The target is a YdhG-like domain-containing protein from Actinomycetota. Its site is made mostly of loops, with contributions from strands and a helix.

Target sequence: MMTVDQYLDGAPEPQRSTLIRLRATLREILPDATEGISYGVPAFLVEGTPIAGYAYLKDSCTYYPHSGSVLPGLAAELESYQWSKGALRFPIDQPLPRALLARLVEARLRL

Starting minibinder, 73 residues: QEITEEELEEEANAFEIALRQYFAQRGLEVTEFFPIRPGDDEYEIVYIVNGQTFTISQTDFRRNFGRFLRRNQ

Predicted complex (target, then binder):
Amino acid sequence: MMTVDQYLDGAPEPQRSTLIRLRATLREILPDATEGISYGVPAFLVEGTPIAGYAYLKDSCTYYPHSGSVLPGLAAELESYQWSKGALRFPIDQPLPRALLARLVEARLRL
Amino acid sequence: QEITEEELEEEANAFEIALRQYFAQRGLEVTEFFPIRPGDDEYEIVYIVNGQTFTISQTDFRRNFGRFLRRNQ
Repeated sequence: MMTVDQYLDGAPEPQRSTLIRLRATLREILPDATEGISYGVPAFLVEGTPIAGYAYLKDSCTYYPHSGSVLPGLAAELESYQWSKGALRFPIDQPLPRALLARLVEARLRL
Repeated sequence: QEITEEELEEEANAFEIALRQYFAQRGLEVTEFFPIRPGDDEYEIVYIVNGQTFTISQTDFRRNFGRFLRRNQ
């Protein structure tokens, strides 16, 4: 029932503005994907499969690759971030850079 | 209540070990395992076994995690 737009409208600033910018970048990287809610948070889906998700928390924003192997495979590029194998955290006011997002999406798509 | 990233990682790692052992004893491989956090006070664990995707919420996980571990030790 909740939409991506409703999720974002409920987010506090600066997380809301940051995630809107991230979403715009992901739309550029995945122009043919659909958007929806997967596991309670926004995601970009290719043929019904979640490829790239994101969320706000009180003190961070999070990117979800929807795989336990994407982030460990890119660890050398993630040294300035806090991450576990399923979640990549970024500052509430600083979206992930486009080049990094593109590599995250590419890695997920190869699975 | 809020959960720290460290608490989530500890809980998820312990569950992953137990879950993989449970399915390995039955000849099945866990091919994906990762947490997703829809809010500051909650997470879901997503995993794939035999080509099927499963989730368990934080509430159900914490209520049943000790029972799961005892059953599978």

The binder's first strand lies against target Tyr64, His66, Ser67 and Gly68, and the following loop reaches target Gly40, Leu57 and Lys58. The binder's sheet meets target Tyr39, while its first helix faces target Lys85 and Arg89. All complexes here are computed models, so the binding outcomes are predictions, not measurements. Each step starts from the best design so far, the parent sequence.

## Step 1: Along the first strand

The binder is changed by Glu32→Pro + Phe33→Asp + Ile36→Met. What follows is a large predicted impairment of binding. In the parent sequence, Glu32 hydrogen-bonds to target Ser67 and the Gly68 backbone, and Ile36 rests against target Tyr39 and Tyr64. Proline may distort the strand, but the variant cannot be placed reliably, so its contacts are unknown.

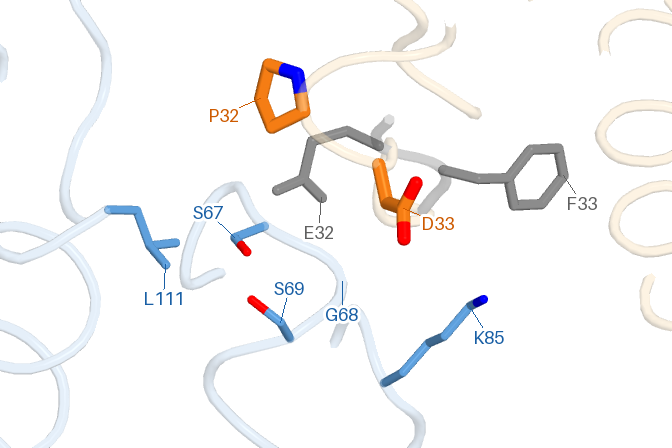
Glu32→Pro + Phe33→Asp overlaid on the parent pose, with old side chains gray, new ones orange, and target residues including Ser67, Gly68 and Lys85 blue. Each close-up shows one of several predicted models, with close polar atoms joined by dashes; only those that persist from model to model count as bonds in the text.

## Step 2: A charge reversal

Within the binder, Glu16→Arg + Phe33→Val sharply decreases predicted affinity. Glu16, on the first helix, normally forms a salt bridge with target Lys85, which binder Arg20 also approaches. Another positive charge there is plausibly repulsive, though the loss of Phe33 may contribute, and no dependable complex emerges.

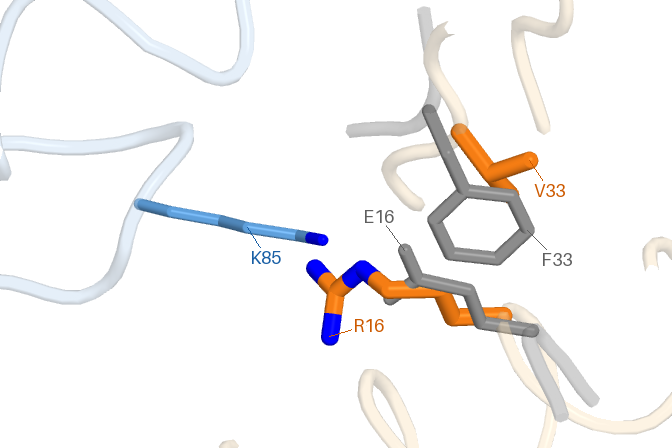
Glu16→Arg + Phe33→Val overlaid on the parent pose beside target Lys85.

## Step 3: Helix and sheet

Here Glu16→Trp + Phe33→Thr + Thr53→Ile is examined. Predicted binding is greatly diminished, and the binder's placement is uncertain. Tryptophan cannot supply the salt bridge to target Lys85. Binder Phe33 only grazes target Gly68 and Lys85, as Thr53 does target Tyr39, but either could matter to the fold.

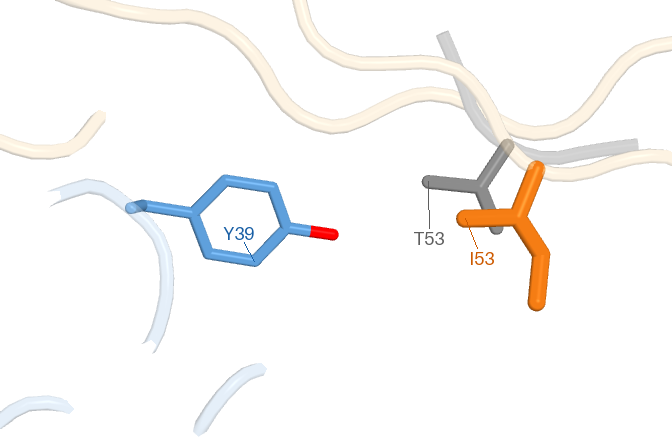
Thr53→Ile overlaid on the parent pose near target Tyr39.

## Step 4: Positions 32, 34 and 35

The binder receives Glu32→Leu + Phe34→Ser + Pro35→Asn, and modelled binding is severely impaired. Leucine cannot hydrogen-bond through its side chain, and serine lacks the ring that Phe34 lays against target His66 and Ser67. Without a trustworthy pose, both explanations remain inferences.

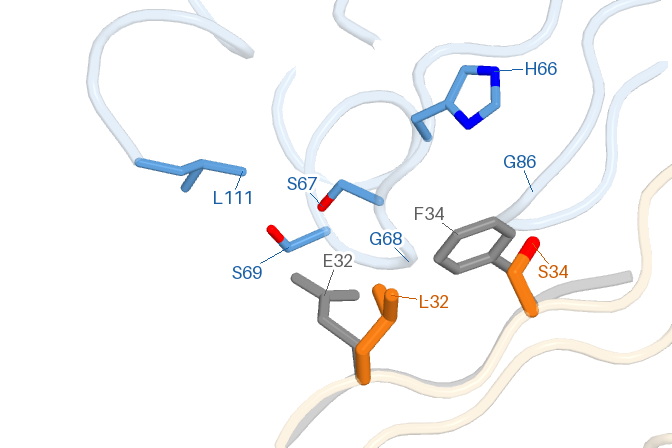
Glu32→Leu + Phe34→Ser overlaid on the parent pose by target His66, Ser67 and Gly68.

## Step 5: Both helices

The Glu16→Asp + Phe68→Tyr change decreases predicted affinity and leaves the docking unresolved. Aspartate keeps the charge but has less reach toward target Lys85. Binder Phe68, on the second helix, has no persistent target contact, so any effect there is probably indirect.

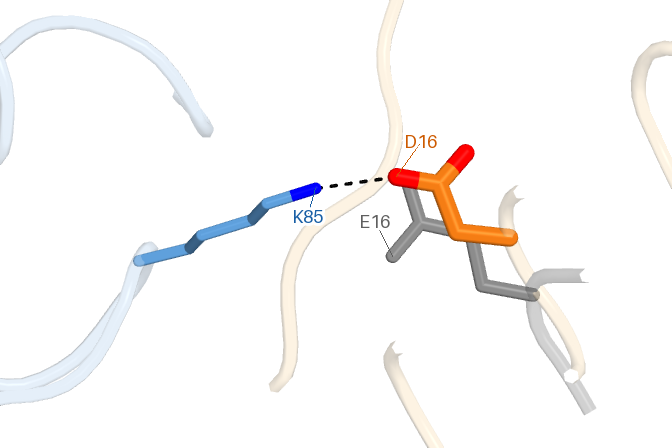
Glu16→Asp with target Lys85.

## Step 6: First and second strands

Here Glu32→Ser + Val46→Phe is examined. Binding is predicted to fall steeply, with no reliable pose. Serine may be too short to reach target Ser67 and Gly68, while phenylalanine may crowd target Tyr39, against which the compact Val46 sits.

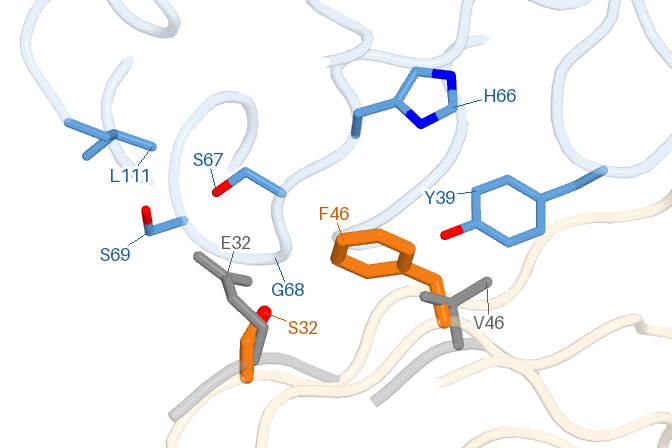
Glu32→Ser + Val46→Phe overlaid on the parent pose with target Tyr39, Ser67 and Gly68.

## Step 7: Positions 9, 34 and 36

The binder is changed by Glu9→Met + Phe34→Asn + Ile36→Val. A large computed impairment follows. Glu9 only brushes target Ser84, whereas the strand replacements remove hydrophobic surface facing target His66, Tyr39 and Tyr64. That loss could explain why no convincing complex forms.

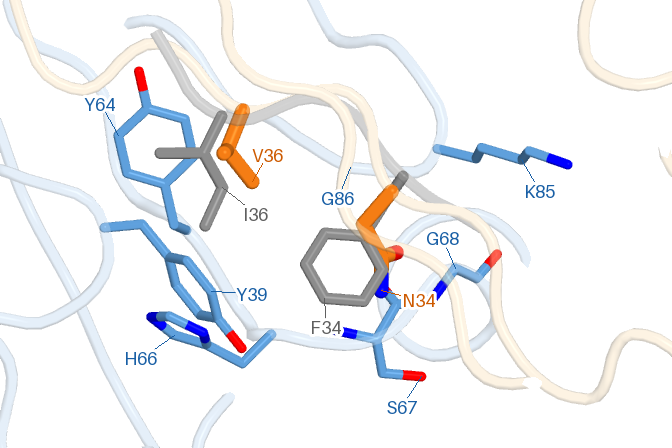
Phe34→Asn + Ile36→Val overlaid on the parent pose with target Tyr39, Tyr64 and His66.

## Step 8: Loop and third strand

Within the binder, Asp40→Ile + Thr55→Phe greatly lowers expected affinity. Asp40 leans on target Leu57 and Lys58 and hydrogen-bonds to the latter's backbone, which an isoleucine side chain cannot do. Phenylalanine adds bulk where Thr55 meets target Tyr39. The new arrangement is too uncertain to interpret.

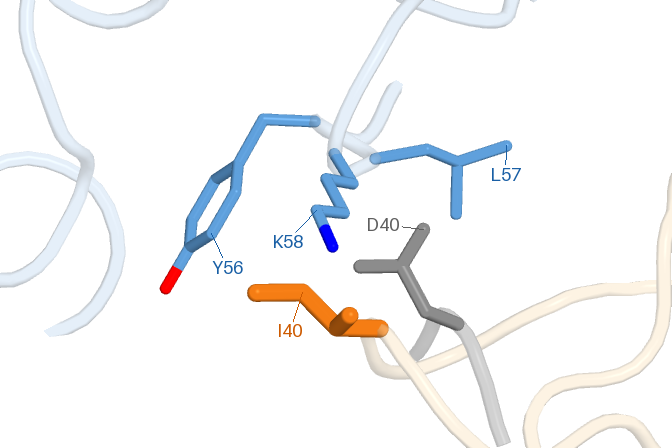
Asp40→Ile with target Tyr56, Leu57 and Lys58.

## Step 9: Strand into loop

Here Phe33→Asp + Pro38→Gln + Asp40→Trp is examined. Modelled binding is much diminished, and no pose is credible. Pro38 sits against target Gly40 and probably stiffens the binder loop. Losing it along with the hydrogen-bonding Asp40 may unsettle this stretch.

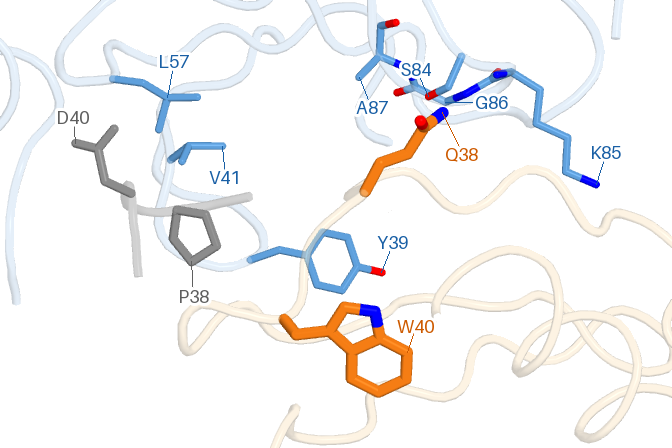
Pro38→Gln + Asp40→Trp overlaid on the parent pose with target Tyr39, Val41 and Leu57.

## Step 10: Positions 9, 34 and 40

The binder takes Glu9→Ser + Phe34→Tyr + Asp40→Glu, and the predicted result is severe impairment. The added hydroxyl might fit poorly by target His66 and Ser67, but there is no dependable geometry to separate these modest replacements. The starting design remains the parent sequence.

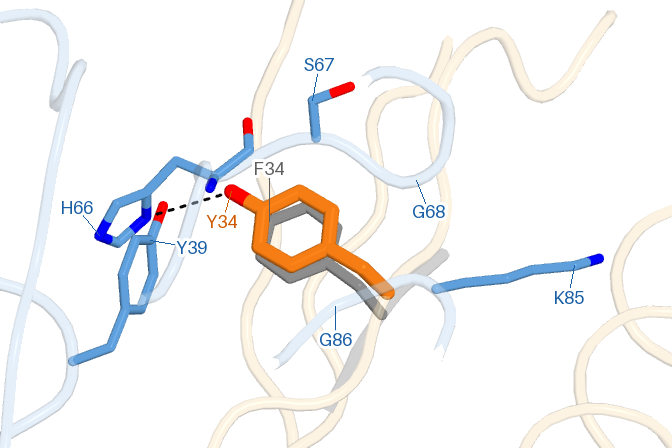
Phe34→Tyr with target His66, Ser67 and Gly68.

## Step 11: Loop and sheet

The Asp40→Glu + Glu44→Ile + Thr55→Ser change greatly increases predicted affinity. Glu40 retains the contact with target Leu57 and the bond to the Lys58 backbone, though it no longer packs against Lys58. On the second strand, Ile44 settles against target Tyr39, which Glu44 scarcely reached, and Ser55 still touches that residue.

A hydrophobic side chain beside an aromatic ring is an attractive explanation, but it is never tested alone. Glu40, also present in step 10, is evidently acceptable in this company. All three replacements enter the parent sequence.

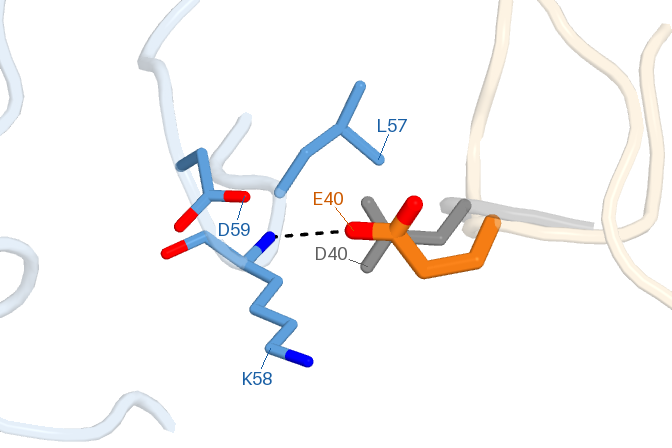
Asp40→Glu with target Leu57, Lys58 and Asp59.

## Step 12: Positions 5 and 37

Here Glu5→Asp + Arg37→Val is examined. Predicted binding is strongly diminished, even though Asp5 gains a salt bridge with target Arg89 and a hydrogen bond to target Gln82. Val37 keeps its backbone bond to target Tyr64 but loses arginine's contact with target Leu57, and binder Pro38 comes off target Gly40. The lost loop packing seems to outweigh the polar gains.

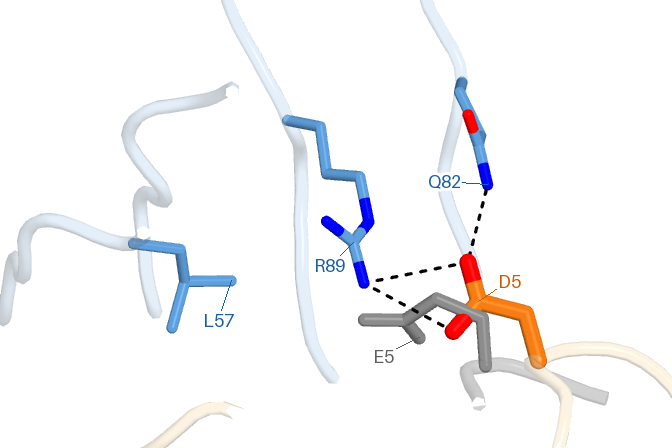
Glu5→Asp with target Leu57, Gln82 and Arg89.

## Step 13: Two glutamates

The binder is changed by Glu5→Tyr + Glu32→Asp, with essentially no net effect on predicted binding. Tyr5 stays against target Arg89 and adds contact with target Leu57 and a hydrogen bond to Ser60. Asp32 holds the target Gly68 backbone but touches Ser67 without hydrogen-bonding. Gain and loss may cancel, and the parent sequence stands.

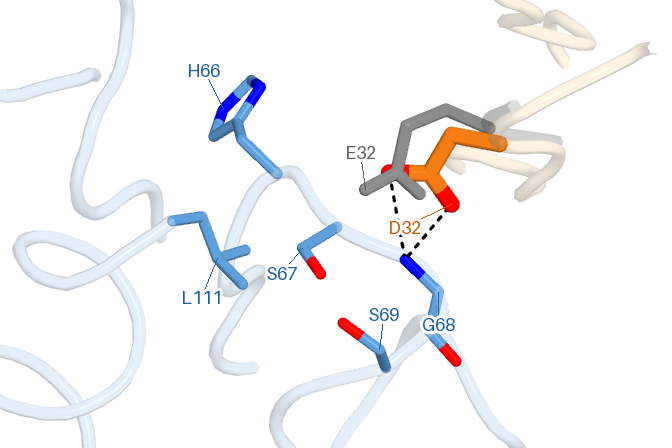
Glu32→Asp with target His66, Ser67 and Gly68.

## Step 14: Positions 32 and 35

Within the binder, Glu32→Asp + Pro35→Ala increases computed affinity. This time Asp32 hydrogen-bonds to both target Ser67 and Gly68, as glutamate did. Ala35, like proline, only skims target Tyr64 and Gly86, so the contacts do not explain the gain. Perhaps removing proline lets the strand accommodate the shorter acid. Both replacements are carried forward.

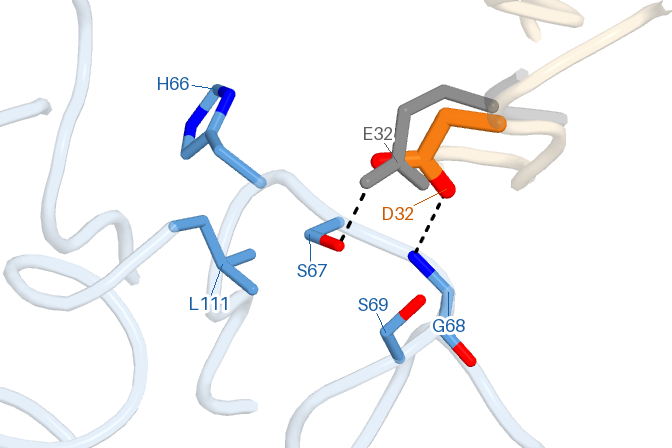
Glu32→Asp beside target Ser67, Gly68 and Ser69.

## Step 15: The first helix

Here Ala14→Gln + Glu16→Asp is examined. Predicted binding is about unchanged, and neither replacement is kept. Binder position 14 makes no lasting target contact before or after, and Asp16 preserves the salt bridge with target Lys85.

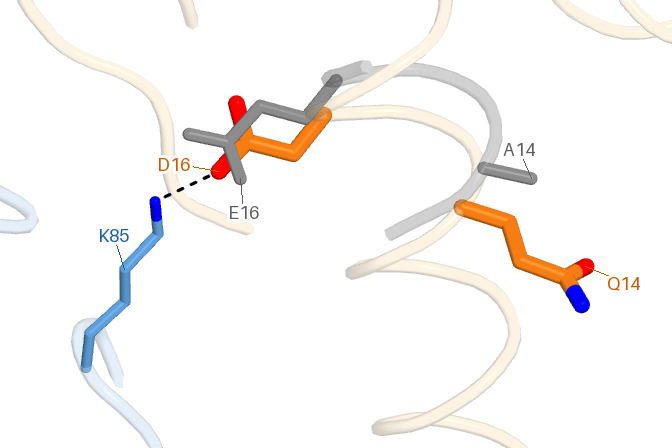
Ala14→Gln + Glu16→Asp with target Lys85.

## Step 16: Helix and loop

The binder receives Glu16→Asp + Gly39→Ala. What follows is a predicted impairment, so the parent sequence stays. Asp16 again pairs with target Lys85, and Ala39 grazes target Leu57 as glycine did, but binder Asp32 loses its hydrogen bond to target Ser67. Since Asp16 is tolerated in step 15, alanine may be restricting the loop, alone or in concert with the shorter acid.

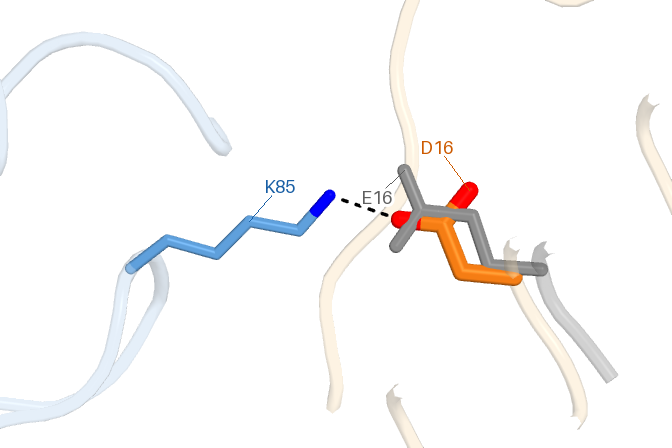
Glu16→Asp beside target Lys85.

## What the target wants

The best design comes from step 14 and carries Glu32→Asp + Pro35→Ala + Asp40→Glu + Glu44→Ile + Thr55→Ser. It is predicted to bind far better than the start, with a confidently modelled interface.

Final sequence: QEITEEELEEEANAFEIALRQYFAQRGLEVTDFFAIRPGEDEYIIVYIVNGQTFSISQTDFRRNFGRFLRRNQ

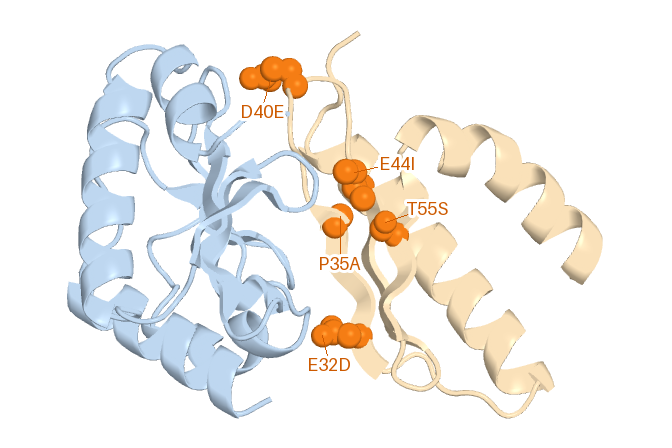
The final complex, with the target pale blue, the binder pale orange, and side chains that differ from the start as orange spheres.

The predictions favor a binder that surrounds target Tyr39 with aliphatic side chains at positions 36, 44 and 46 and a small residue at 55, while Phe34 covers target His66 and Ser67. Acids hold the margins: position 32 bonds to target Ser67 and Gly68, position 40 to the target Lys58 backbone, and position 16 pairs with target Lys85. Whether aspartate or glutamate serves better appears to depend on the accompanying replacements, with Asp32 favored alongside Ala35.

The models also favor keeping binder Arg37, Pro38 and Gly39, the loop lying against target Leu57 and Gly40. They disfavor variants that remove those acids, replace Phe34, put phenylalanine at 46 or 55, or trade loop packing for polar contacts at position 5. Because every step combines replacements, these preferences are firmer for the combinations than for any single residue.